A leucine in a loop beside a run of small alanines is the most distinctive residue at this site on the bacterial enzyme 6-carboxy-5,6,7,8-tetrahydropterin synthase. We follow a 66-residue minibinder as it is edited against that surface. Every structure and binding effect here is computed, and however believable they look, none has been measured.

Target sequence: MPYELKIETAFAAAHNLLNYCGQCENLHGHNWKIEIYVQGSELDKSGMLIDFKILKDHTNTILDVLDHTYLNELPIFTDKSPSSELIAEYIFIELEKMLSELPVQVKKIVAWESEKAAASFFR

Starting binder: DLMPRVVKRKLPRISGIRQVDYDIYEAILNGYPAQIQVNEDDKVAVVQYFDDKGKQHVHVVDYANQ

The binder meets the target mainly through its third, fourth and fifth strands. Each step edits the template, meaning the best design up to that point, and is judged against it. Edits always name binder residues.

## Step 1: V60F

Will the target be bound less tightly after V60F?

Prediction: Yes, much less tightly. V60, on the binder's fifth strand, rests against the target's A12, A13 and H68. With phenylalanine there, the binder can no longer be placed reliably. Alanines let a partner come close to their backbone, and a large ring probably cannot fit at that distance. The template keeps V60.

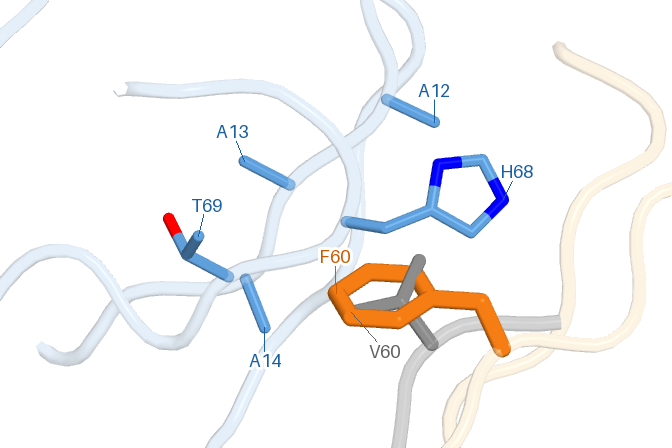
V60F near the target's A12, A13, A14 and H68, with the old side chain gray, the new one orange and target residues blue. Dashes in these pictures mark polar contacts in a single prediction; the description keeps to bonds found in a majority of the models.

## Step 2: V58T

Might you tell me whether V58T makes this a weaker binder?

Prediction: Yes, a weaker binder. V58, also on the fifth strand, touches the target's L27 and Y70, while threonine keeps only Y70. The two side chains have nearly the same shape, but a hydroxyl replaces a methyl, which likely suits the greasy leucine poorly. The edit is dropped.

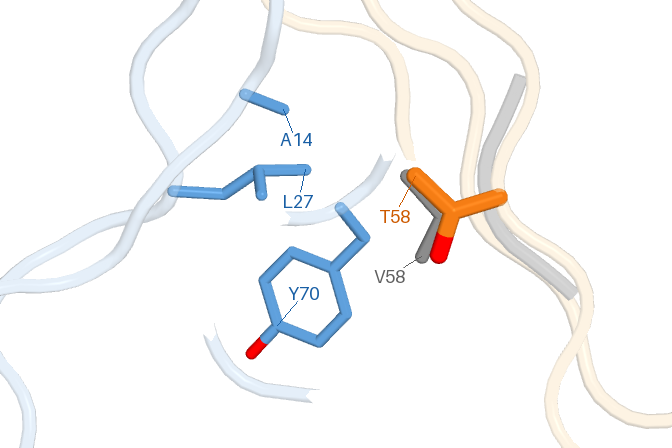
V58T with the target's A14, L27 and Y70.

## Step 3: Q37R and V46I

Would one anticipate the Q37R and V46I variant to bind less well than the template?

Prediction: Yes, weaker binding is anticipated. Q37, on the third strand, lies against the target's H28 and hydrogen-bonds to its G29 backbone; arginine moves over to N26 and L27. On the fourth strand, isoleucine keeps V46's contacts with the target's A14 and L27 and adds G29. Either the shifted side chain or the extra bulk could be responsible, and neither edit is kept.

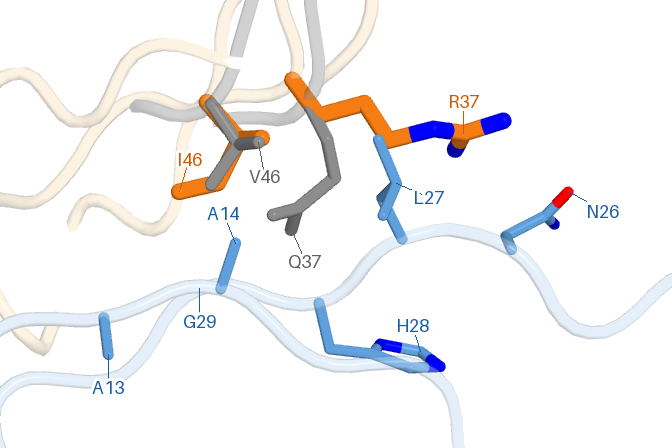
Q37R and V46I with the target's A14, N26, L27, H28 and G29.

## Step 4: Q48V

Does Q48V loosen the modelled hold on the target?

Prediction: Yes, the hold is looser. Q48, on the fourth strand, leans on the target's L27, which the shorter valine only grazes. The binder's D42 gains a hydrogen bond to the target's H30, but this apparently does not compensate. The template keeps Q48.

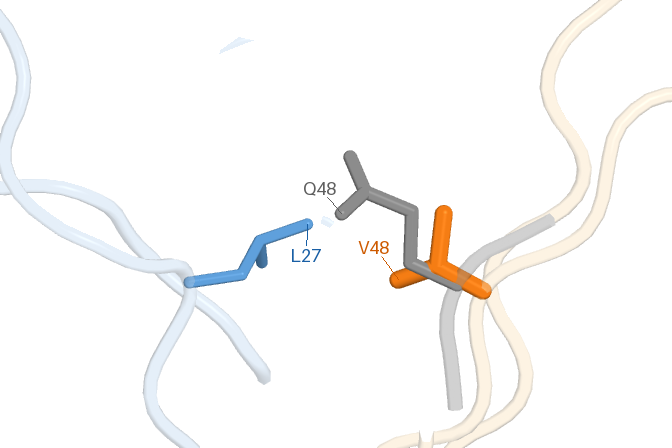
Q48V beside the target's L27.

## Step 5: Q56M and V58M

I wonder, do Q56M and V58M together make a weaker binder?

Prediction: Yes, a weaker one. The binder's Q56, on the fifth strand, only brushes the target's L27, Y70 and E73, whereas methionine settles against Y70. M58 retains the target's L27 and Y70 and adds T69. These added contacts do not explain the decline, though flexible methionines do pay a price for being held still. Both edits are discarded.

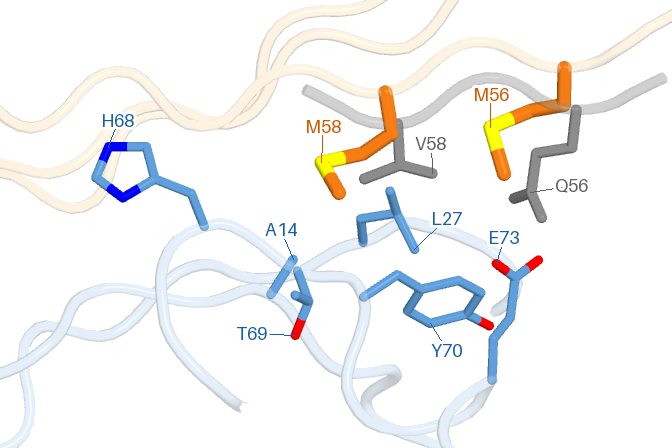
Q56M and V58M with the target's L27, T69, Y70 and E73.

## Step 6: Q35L and D42P

Should we expect poorer binding with Q35L and D42P?

Prediction: Yes, far poorer. In the template, Q35 on the third strand skims the target's N26. D42, in a binder loop, contacts the target's H30 and N31 and hydrogen-bonds to the N31 backbone. The variant has no dependable bound arrangement. Proline may force the loop into an unsuitable shape, although Q35L could also contribute. Neither is carried forward.

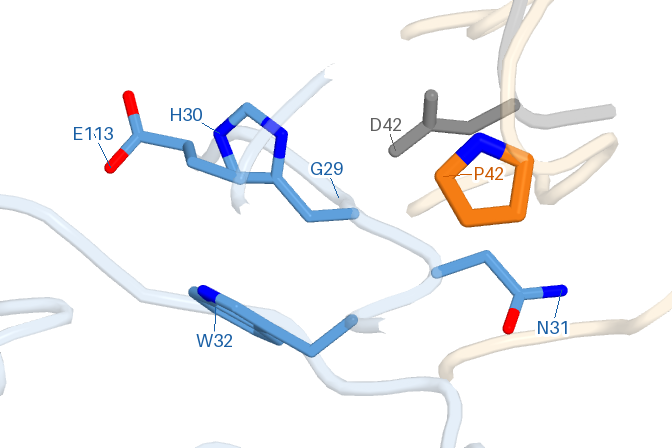
D42P, laid onto the earlier design's pose, near the target's G29, H30 and N31.

## Step 7: V60M

Will the target be held less tightly after V60M?

Prediction: Yes, far less tightly. Valine's fit against the target's A12, A13 and H68 gives way to an uncertain placement of the whole binder. Methionine can bend where phenylalanine cannot, yet it fares badly too, which suggests there is little room for anything longer than valine. V60 stays.

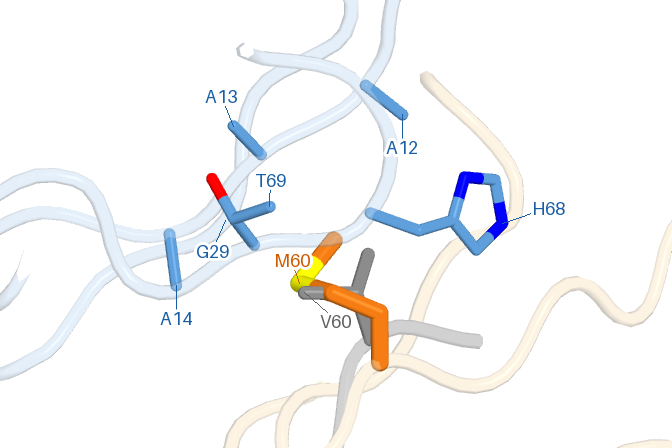
V60M with the target's A12, A13, A14 and H68.

## Step 8: Q48I

Could you say whether Q48I weakens the binder?

Prediction: Yes, it is weaker. Isoleucine reaches the target's L27, as glutamine does. Elsewhere, the binder's D42 gains a hydrogen bond to the target's H30, and Q37 loses its bond to the G29 backbone. Since reaching L27 is not enough, the branching next to the backbone that isoleucine shares with valine may be the trouble. The template is unchanged.

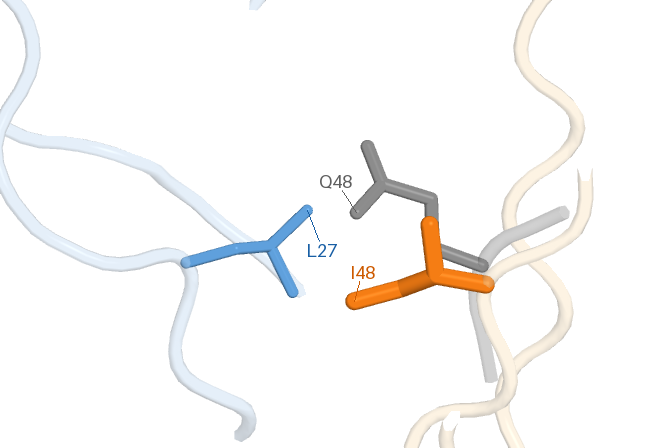
Q48I beside the target's L27.

## Step 9: D23Y and V44E

Would one anticipate weaker binding from D23Y with V44E?

Prediction: Yes, much weaker binding is anticipated. The binder's D23 sits in a loop with no lasting target contact, while V44, on the fourth strand, covers the target's G29 and N31. No convincing complex emerges for the variant. Burying a charge against a glycine would be costly, so V44E is the likelier cause, but it is not tested alone. Both edits are dropped.

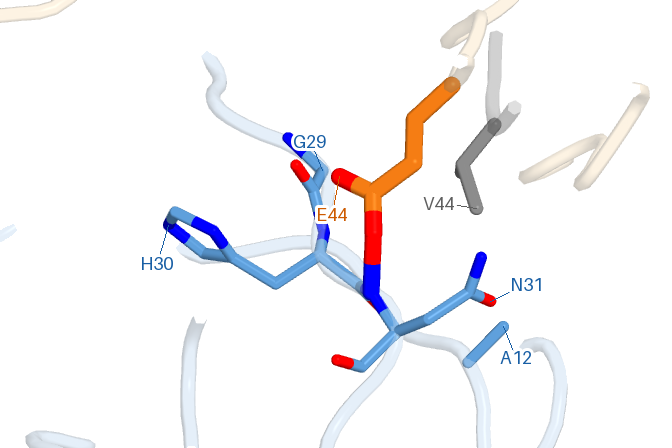
V44E with the target's A12, G29, H30 and N31.

## Step 10: Q37Y and Q56M

Will the target be bound less tightly after Q37Y and Q56M?

Prediction: No, about equally tightly. Tyrosine trades Q37's contacts with the target's H28 and G29 for N26 and L27. M56 again lies against the target's Y70, and the binder's D42 gains a hydrogen bond to H30. Gains and losses may cancel. The result also hints that V58M is the costly edit in step 5, without establishing it. With no clear gain, the template stands.

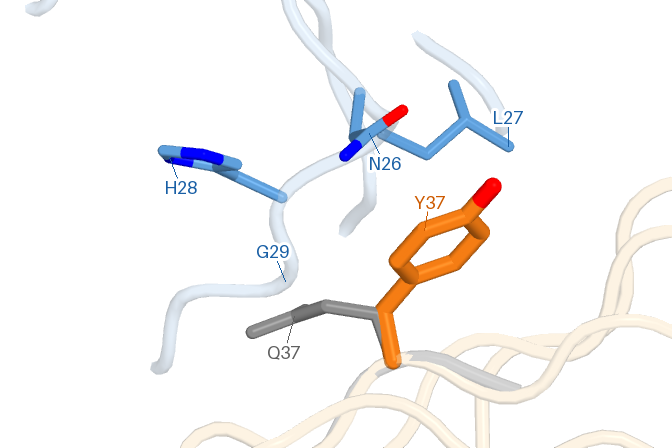
Q37Y with the target's N26, L27, H28 and G29.

## Step 11: Q48E

Might you tell me whether Q48E gives a weaker binder?

Prediction: Not weaker, just roughly equivalent. Glutamate rests on the target's L27 much as glutamine does. Both have an unbranched stem and a polar tip, so that form seems to matter more here than charge. Q48 remains in the template.

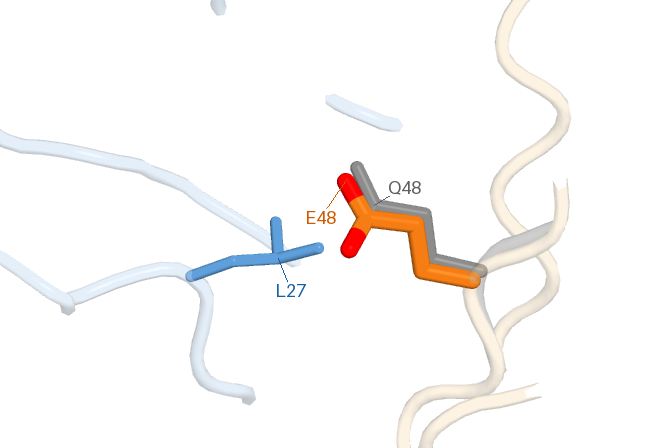
Q48E beside the target's L27.

## Step 12: Q37P and V46I

Would one expect Q37P with V46I to bind less well than the template?

Prediction: Yes, far less well. The template uses these positions to meet the target's H28 and G29, and its A14 and L27, but the variant's position on the target is unresolved. V46I also appears in the milder decline of step 3, which points toward the proline. Lacking a backbone NH, proline often disrupts a strand. Neither edit is kept.

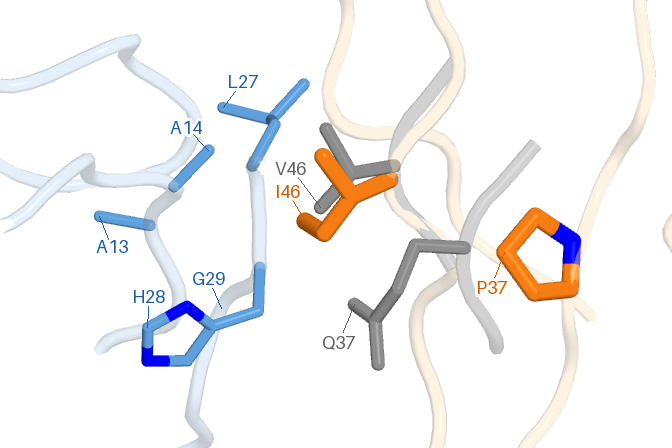
Q37P and V46I with the target's A14, L27, H28 and G29.

## Step 13: V44Y and V60L

Is the modelled grip looser after V44Y and V60L?

Prediction: Yes, much looser. One valine faces the target's G29 and N31, the other its A12, A13 and H68. With both enlarged, the binder finds no reliable seat. Crowding is a plausible reason, though the blame cannot be divided between the edits. Both valines stay.

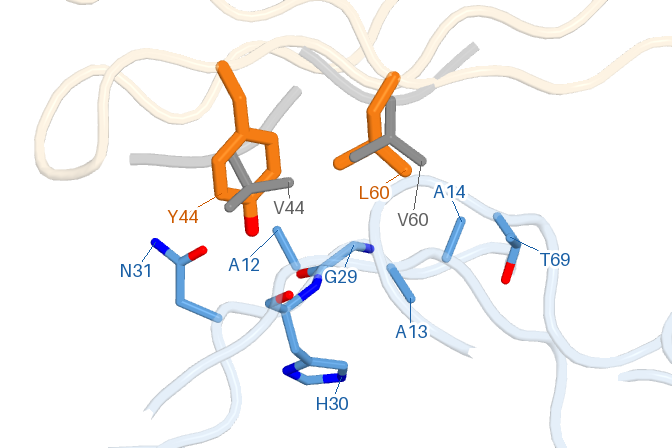
V44Y and V60L with the target's A12, A13, G29 and N31.

## Step 14: Q48L and V60L

I wonder, do Q48L and V60L make this a weaker binder?

Prediction: Yes, a far weaker binder. No trustworthy complex remains to show whether the leucines replace the template's contacts with the target's L27, A12, A13 and H68. Every variant with a larger residue at binder position 60 behaves this way, so V60L is suspect, and we learn little about Q48L itself. Both are set aside.

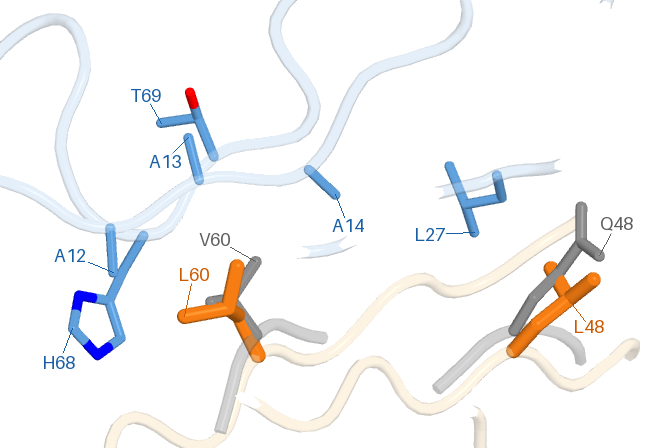
Q48L and V60L with the target's A12, A13, L27 and H68.

## Step 15: I24P

Would one anticipate the I24P variant to bind less well?

Prediction: Yes, much weaker binding is anticipated. I24, on the binder's second strand, has only a glancing contact with the target's N26, and proline has no persistent one. The binder's V60 picks up the target's A14, while Q37 loses its bond to the G29 backbone. These changes seem small for such a drop, so proline may be distorting the binder's own sheet. I24 is retained.

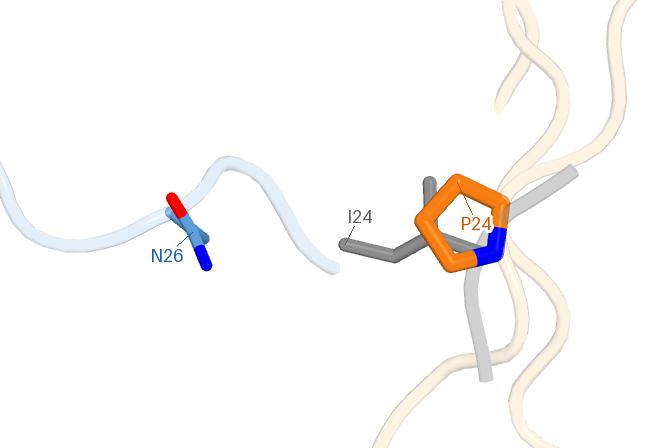
I24P near the target's N26.

## Step 16: D42G

Will the target be bound less tightly after D42G?

Prediction: No, more tightly. Glycine gives up D42's contact with the target's H30 and its hydrogen bond to the N31 backbone, and only brushes N31. The binder's Q37 also loses its bond to the target's G29, so the contacts do not account for the gain. Glycine may let the loop turn more comfortably, or removing a charge near the target's E113 may help. The D42G variant becomes the template.

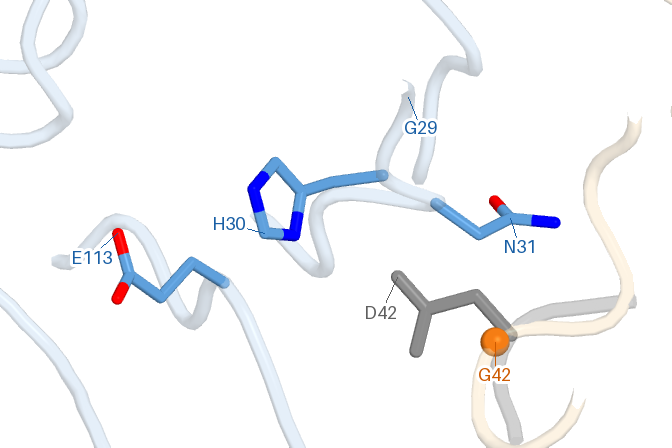
D42G with the target's G29, H30, N31 and E113.

## Step 17: I28T and A64R

Might you tell me whether I28T and A64R weaken this binder?

Prediction: Not weaker; stronger, in fact. Binder position 28, on the second strand, has no sustained target contact before or after. A64, in a loop, hardly reaches the target's N31, whereas the long arginine lies against it and hydrogen-bonds to it. The binder's G42 also gains a backbone hydrogen bond to N31. These contacts make A64R the more likely contributor, but the edits are not separated. Both join the template.

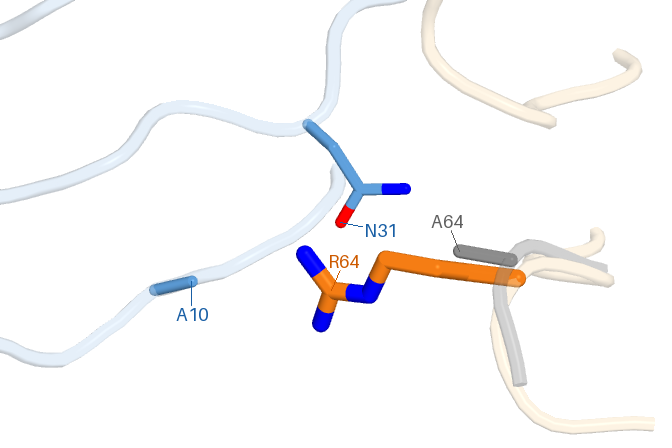
A64R with the target's A10 and N31.

## The resulting design

The best design overall carries I28T, D42G and A64R. It is predicted to bind far better than the starting binder, and its interface is modelled with confidence.

Final binder: DLMPRVVKRKLPRISGIRQVDYDIYEATLNGYPAQIQVNEDGKVAVVQYFDDKGKQHVHVVDYRNQ

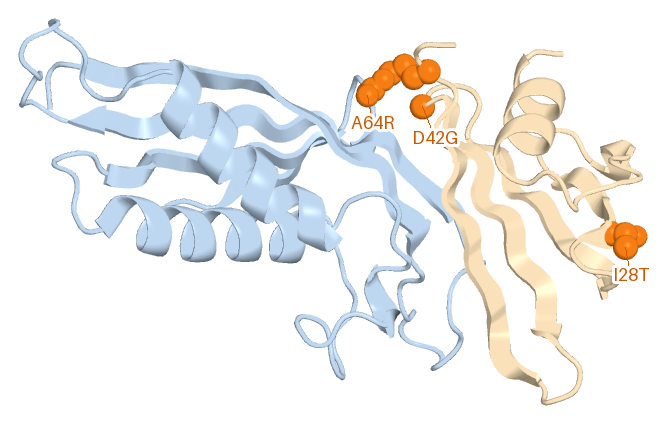
The whole final complex, with the target pale blue, the binder pale orange and the side chains that differ from the start as orange spheres.

## What this target wants

The predictions favor compact, nonpolar side chains at the center of the interface. Binder V60 sits over the target's A12, A13, A14 and H68, and V58 meets L27 and Y70. V44 covers the target's G29 to N31, and V46 meets A14 and L27. The evidence for valine is firmest at 58 and 60, since 44 and 46 are only edited in pairs.

Around this center, they favor polar partners. Glutamine or glutamate suits binder position 48 beside the target's L27. Q37 lies against the target's H28, though its bond to G29 appears dispensable, and N39 bonds to the G29 backbone. Glycine is favored at binder position 42, and in the final model its backbone joins D62 and R64 in hydrogen-bonding to the target's N31.

The predictions argue against extra bulk at 60, threonine at 58, valine or isoleucine at 48, and proline in the binder's strands. Less certainly, they also discourage a charged or large residue at 44 and proline at 42.